# Two helices against a sheet: a minibinder for ribosomal protein uS11

A tryptophan lies exposed on a β-strand of uS11, a protein of the small ribosomal subunit. Its broad ring, together with histidines, threonines and an isoleucine on nearby strands, formed the site for the 63-residue minibinder examined here. All structures and binding effects described below were inferred by computation, and none was observed in an experiment.

Target sequence: MAKTPTRARKRVKKQVADGMAHIHASFNNTIVTITDRQGNALSWATAGGSGFRGSRKSTPFAAQIAAERAAEAAKEYGLKNVEVFVNGPGPGRESSIRALNAAGFRVTNITDVTPIPHNGCRPPKKRRV

Starting binder sequence: GPEAPLDRLAEAMARFVANPGEEEGVEAALEEMKEIAEELGEIDNEEARRWYRIIRRLYDRNR

Folding the sequences together gives this model.
């Protein structure tokens, strides 16, 4: 018997022992999203959404707080093992990874998915008038 | 490259995280995240495709 779908409010919480953490660490902000192995987000936080605004959201500390918040929420699913995918050279890169580790997850792998810069060996040319 | 849409995604997610599920701004942030995700899905880049899938799944669960 089909059930009438409703707006997603609250899902039945399931136990997820293995998951992934997806970190985007830009110069402007840090995104930490924790998912199951299929890519369904369990929890997420950003430095800007964790009470940091303007230049404060682009700090290692703001990224640490974001990662801690995402980790705390993910623990409600029983998450234990986390594979980390990190992108970007921003100041929150290492801070967020360390915060996930300190939260008690077993970080099983860290994969750097930062794209290779395409500026290559060509220096930028600047000219002022 | 995917950096510009990812920076925009971070700003939209900050609005989504700050006001989870209860305010008009959250719904607008979710729609903006979907639009950015579709932009990411058009980029031939592994990271762009990864974030596209994550956000699309998030959007589908919250619609």
């Amino acid at each position: 018997m089909a059930k009438t779908p409703t707006r997603a409010r609250k899902r039945v919480k399931k136990q997820v022992a293995d998951g992934m953490a997806h970190i985007h660490a830009s110069f402007n902000n840090t995104i930490v999203t924790i998912t199951d192995r299929q890519g369904n987000a369990l929890s997420w936080a950003t430095a800007g959404g964790s009470g940091f605004r303007g230049s404060r959201k682009s700090t290692p500390f703001a990224a640490q707080i974001a990662a801690e918040r995402a980790a705390e929420a993910a623990k409600e699913y029983g998450l234990k093992n986390v594979e980390v995918f990190v992108n970007g050279p921003g100041p929150g890169r290492e801070s967020s990874i360390r915060a996930l580790n300190a939260a008690g997850f077993r970080v099983t792998n860290i994969t750097d998915v930062t794209p290779i810069p395409h500026n290559g060996c060509r220096p930028p040319k600047k000219r002022r008038v | 490259g995917p950096e510009a849409p990812l920076d925009r995604l971070a700003e939209a997610m900050a609005r989504f995280v700050a006001n989870p599920g209860e305010e008009e701004g959250v719904e607008a942030a979710l729609e903006e995240m979907k639009e950015i995700a579709e932009e990411l899905g058009e980029i031939d880049n592994e990271e762009a495709r990864r974030w596209y899938r994550i956000i699309r799944r998030l959007y589908d669960r919250n619609r």

The binder laid its first and third helices across this surface, surrounding the tryptophan, target W44, with its own M13, F16, V17 and L58. Each mutant was compared with the parent, meaning the best design up to that point.

## Helix 1 beside the target's tryptophan

The first mutant, V17L, lengthened a binder valine that rested against target W44. It underperformed in silico, and no reliable bound arrangement emerged. Leucine's extra bulk may have fitted poorly beside the ring, though there were no contacts to confirm this.

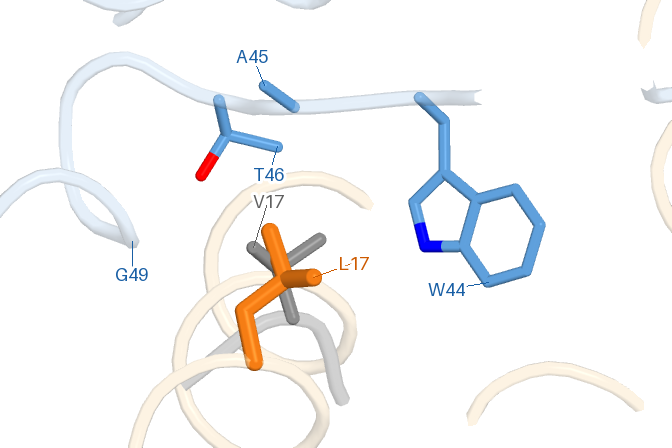
Binder substitution V17L near target W44, A45, T46 and G49, with the old side chain in gray, the new one in orange and target residues in blue. Each close-up shows one of several predicted models, with close polar atoms joined by dashes; only those that persist from model to model count as bonds in the text.

V17Q exchanged the same valine, and its nonpolar contact with W44, for a polar amide. This was predicted to boost binding, and the mutant became the parent. Q17 still lay against target W44 and also hydrogen-bonded to its backbone, while binder L9 and M13 lost contact with target I31. Glutamine probably suited the spot because its methylene groups can cover a ring while its tip reaches the strand's backbone.

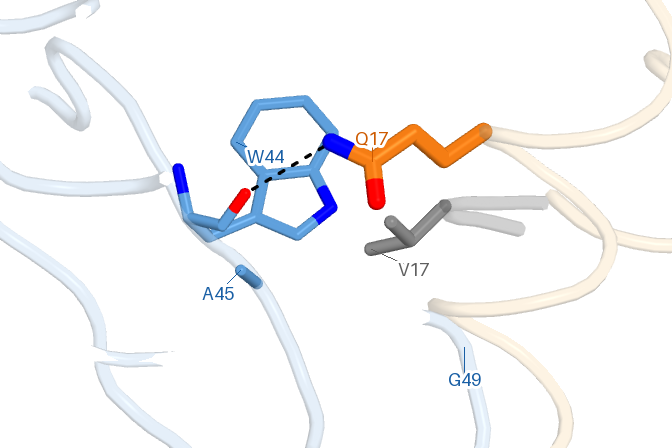
Binder substitution V17Q with target W44, A45 and G49.

## The loops around the sheet

In helix 3, R57N shortened an arginine that lay along target G39 and N40, hydrogen-bonding to N40 and to the backbone of Q38. The mutant underperformed the parent in silico. N57 bonded to target N40 and the A41 backbone but no longer reached Q38, and binder I54 parted from target T35. Helix 1 gained contacts with target I31, T46 and G48, which apparently did not make up for the loss of a long, positive side chain at this loop.

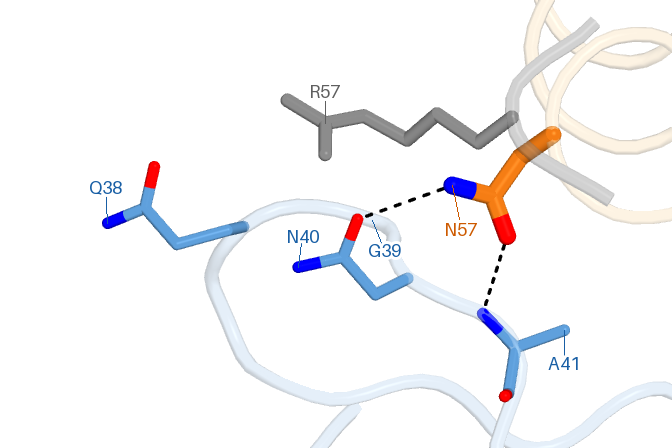
Binder substitution R57N beside target Q38, G39, N40 and A41.

Near the start of helix 1, E3D trimmed a glutamate that touched target S26. Predicted binding was essentially unchanged, so the parent stayed. D3 formed a hydrogen bond to target H24 instead, perhaps an even trade at the rim of the interface.

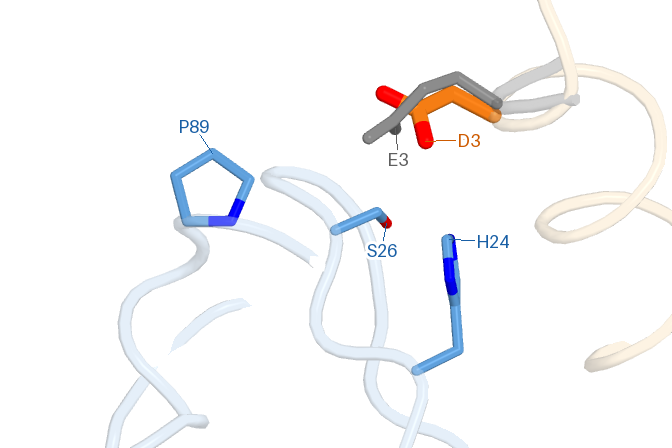
Binder substitution E3D with target H24, S26 and P89.

R61F put an aromatic ring in place of a binder arginine that hydrogen-bonded to the backbone of target A41. The substitution was predicted to diminish binding sharply, and the binder could not be placed with confidence. Phenylalanine has no side-chain donor to offer a backbone carbonyl, which may explain the loss.

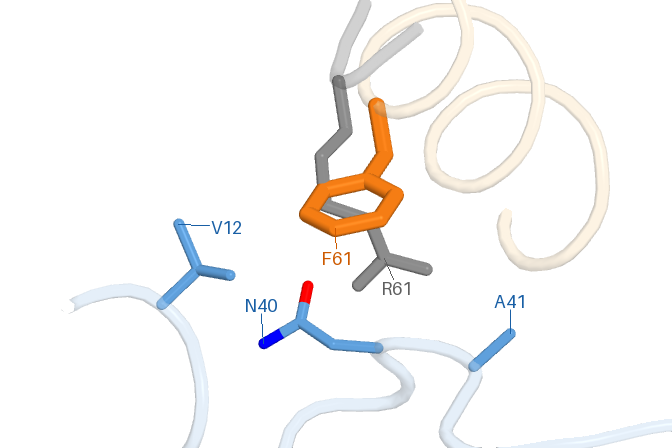
Binder substitution R61F near target V12, N40 and A41.

## Across the face of the strands

Q17D placed a short acid where the parent's glutamine met both the ring and the backbone of target W44. It underperformed in silico. D17 only grazed W44 and lacked the backbone hydrogen bond, although binder M13 picked up contacts with target I31 and T46. Taken with valine and leucine, this suggested that position 17 benefited from glutamine's combination of reach and hydrogen bonding, and that polarity alone was insufficient.

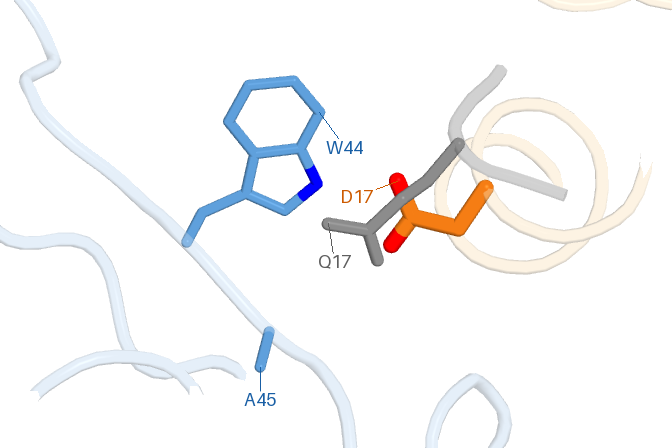
Binder substitution Q17D beside target W44 and A45.

Binder I54 sat against target H22 and T35, and I54L swapped it for its isomer. The mutant underperformed by a wide margin in silico, yielding no dependable complex. Since the two side chains match in size and are similarly hydrophobic, shape was the likely issue: isoleucine branches closer to the backbone and may have fitted this patch more snugly.

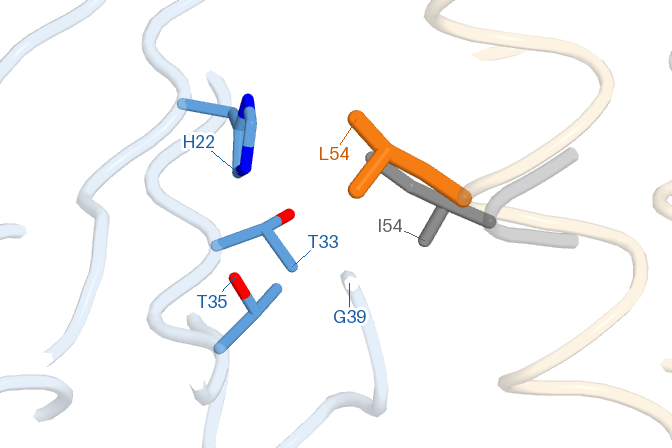
Binder substitution I54L with target H22, T33, T35 and G39.

The next mutant combined D7S and W51V. In the parent, D7 hydrogen-bonded to target S26 and N28, while W51 spread over target H22, H24, I31 and T33. Together the substitutions were predicted to diminish binding greatly, and the binding mode became uncertain. Both a polar anchor and a broad packing surface had been cut back, so the cost could not be assigned to either alone.

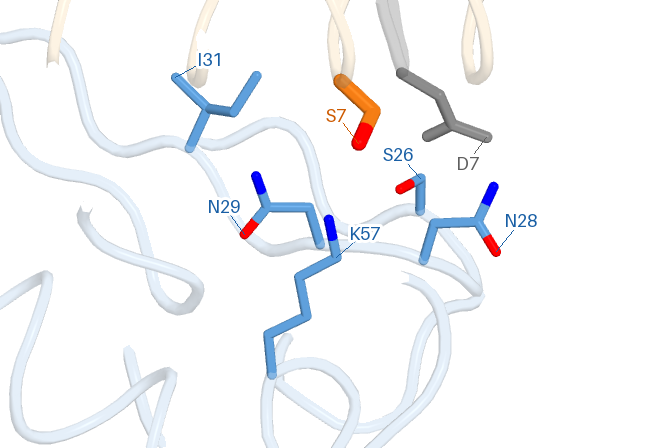
Binder substitution D7S among target S26, N28, N29, I31 and K57.

## Around the target's histidines

L6E introduced a negative charge where a binder leucine leaned on target H24. In silico it fell far below the parent, with no trustworthy placement on the target. A carboxylate can pair with histidine in some settings, but here a nonpolar surface against the ring seemed to matter more.

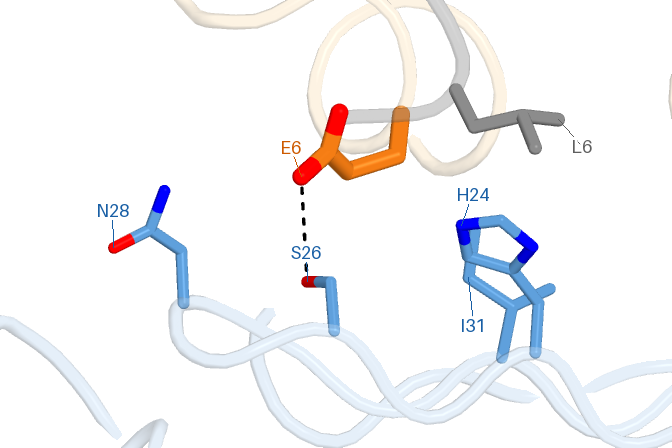
Binder substitution L6E near target H24, S26, N28 and I31.

I54S and R61L came together in helix 3, replacing the isoleucine on target H22 and T35 and the arginine bonded to the target's A41 backbone. This mutant heavily underperformed in silico and gave no convincing bound structure. Serine would offer little packing and leucine no side-chain hydrogen bond, so either or both could have been responsible.

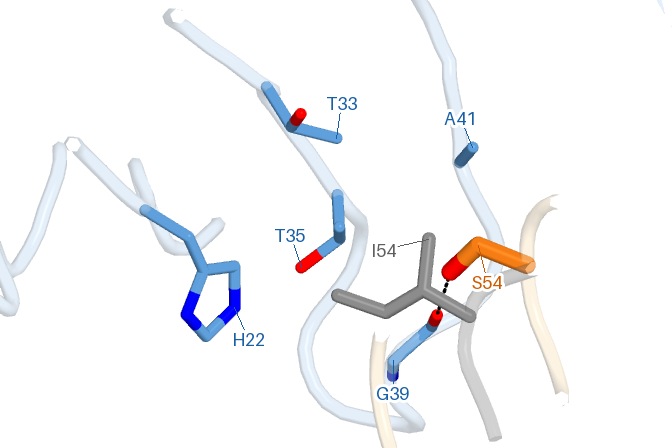
Binder substitution I54S with target H22, T33, T35, G39 and A41.

With L6S, the leucine against target H24 became a small, uncharged polar residue. A steep drop in binding was predicted, and the binder's position was again unresolved. Because serine, like glutamate, fared badly, lost hydrophobic contact was a more plausible common cause than charge.

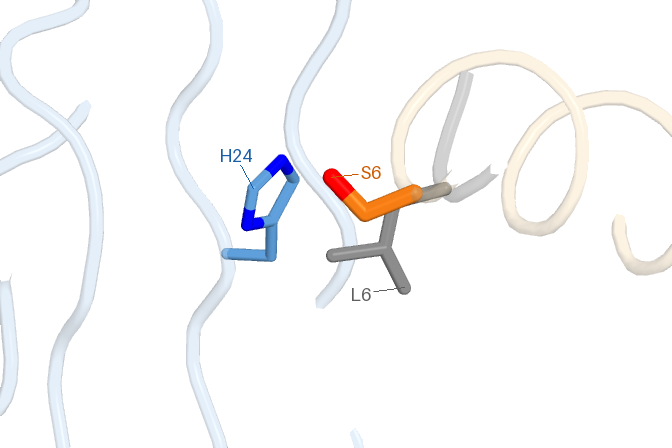
Binder substitution L6S beside target H24, with the mutant laid onto the earlier design's pose.

Another mutant paired A14H with R50F. Binder A14 only brushed target T46 and G49, whereas R50 lay against target H22 and F85. The pair was predicted to diminish binding severely, leaving no credible complex to inspect. Histidine may have crowded the space beside helix 1, or a rigid ring may have been a poor substitute for flexible arginine; the two effects were not separated.

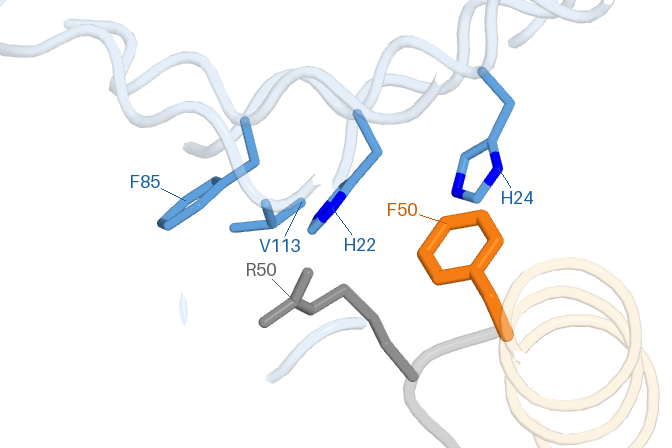
Binder substitution R50F near target H22, H24, F85 and V113.

## The flanks of the interface and a binder loop

L6M and R57K changed both the leucine on target H24 and the arginine running along target Q38, G39 and N40. The mutant outperformed the parent in silico, and both substitutions were carried forward. M6 kept the contact with H24, while binder K57 retained the Q38 backbone bond and the G39 contact but let go of N40. Each preserved the character of the old residue, one hydrophobic and the other long and positive. The contacts did not reveal why the pair did better or which substitution was responsible.

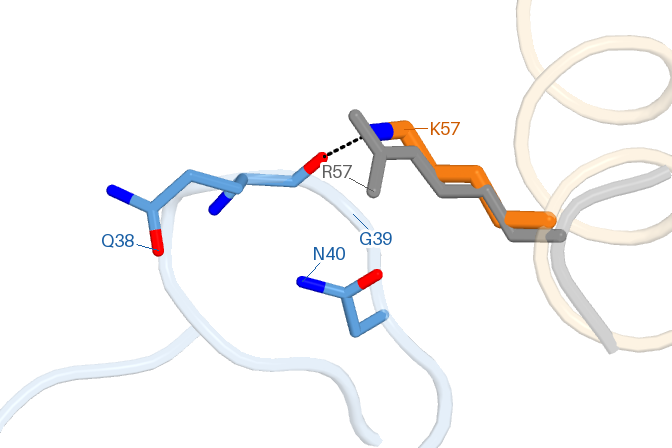
Binder substitution R57K alongside target Q38, G39 and N40.

E22D shortened an acidic residue in a binder loop that had no lasting contact with the target. It was predicted to boost binding, and this mutant became the new parent. D22 made no lasting contact either, but binder M13 regained its packing against target I31. The loop might have influenced how helix 1 sat, although direct contacts offered no explanation.

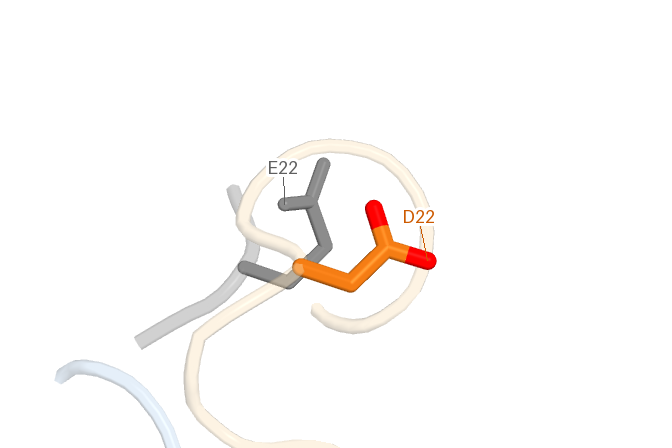
Binder substitution E22D, with no target residue close enough to be drawn.

## From the middle of the sheet to its margins

W51K replaced the binder tryptophan, which in this parent covered target H22, I31 and T33, with lysine. The mutant underperformed drastically in silico and had no well-defined binding mode. Changed by itself this time, position 51 appeared to need a broad, largely nonpolar surface that a slender charged chain could not supply.

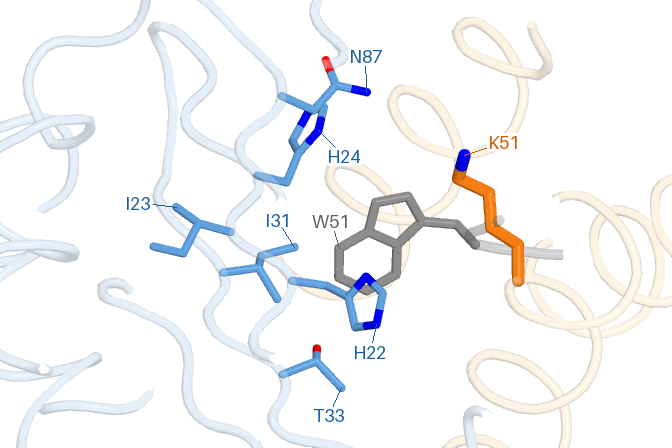
Binder substitution W51K with target H22, I23, H24, I31, T33 and N87.

M6S took away the methionine resting on target H24. Binding was predicted to diminish greatly, and the complex could not be modelled reliably. The result echoed L6S in a different parent, strengthening the inference that H24 was best covered by a sizeable hydrophobic side chain.

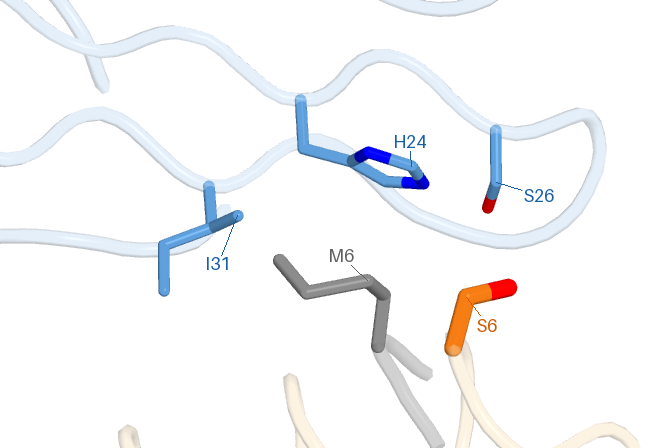
Binder substitution M6S near target H24, S26 and I31, with the mutant laid onto the earlier design's pose.

In K57M, the binder lysine that hydrogen-bonded to the target's Q38 backbone gave way to a neutral chain of similar length. It underperformed the parent by a large margin in silico, with no clear docking arrangement. Methionine had length without a donor, and asparagine had earlier offered a donor without length. Arginine and lysine supplied both, along with a positive charge, which probably suited the loop's backbone carbonyl.

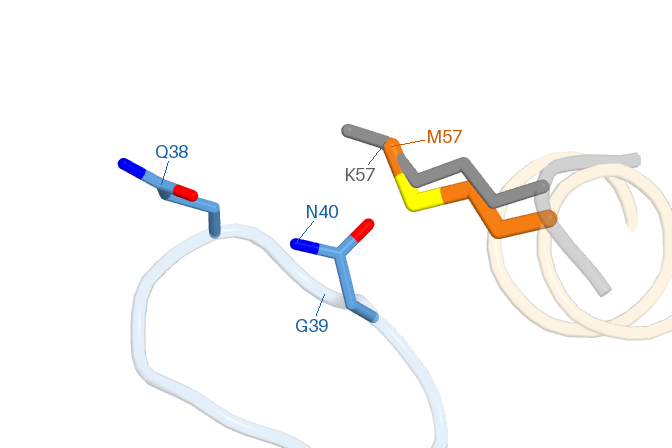
Binder substitution K57M beside target Q38, G39 and N40.

## The interface as a whole

The best design overall carried L6M, V17Q, E22D and R57K. It far outperformed the starting binder in silico, and its interface was predicted with confidence.

Final binder sequence: GPEAPMDRLAEAMARFQANPGDEEGVEAALEEMKEIAEELGEIDNEEARRWYRIIRKLYDRNR

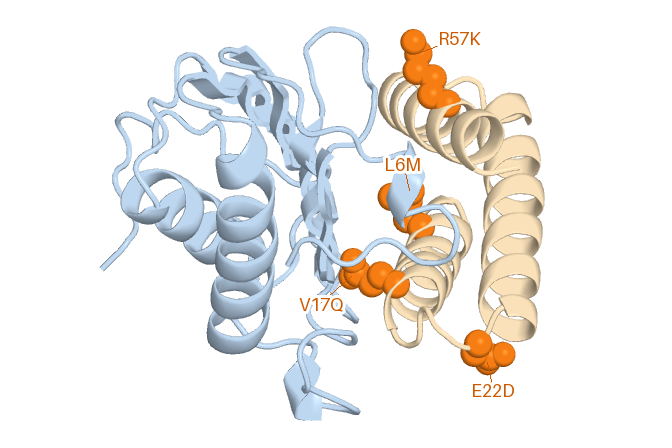
The whole final complex, with the target in pale blue, the binder in pale orange and side chains that differ from the start as orange spheres.

On the sheet of uS11, the predictions favored well-fitted hydrophobic side chains: tryptophan at binder position 51 over target H22, I31 and T33, isoleucine at 54 against H22 and T35, and methionine or leucine at 6 on H24. Target W44 was enclosed by binder M13, F16 and L58, with glutamine preferred at 17, where it could both touch the ring and bond to the backbone.

Around that core, they favored long, positive hydrogen-bond donors, with lysine or arginine at binder position 57 and arginine at 61 reaching the backbone of target Q38 and A41, respectively. Aspartate was preferred to glutamate at binder position 22, away from the interface. The best design also kept binder D7 bonded to target S26 and N28, binder E11 in a salt bridge with the target's own K57, and binder R50 against target H22 and F85, although none of these was tested alone.

The predictions argued against small polar or acidic residues at binder position 6, leucine or aspartate at 17, lysine at 51, a short side chain at 57, and nonpolar replacements at 57 or 61. At position 54, even a change as modest as isoleucine to leucine carried a large predicted cost.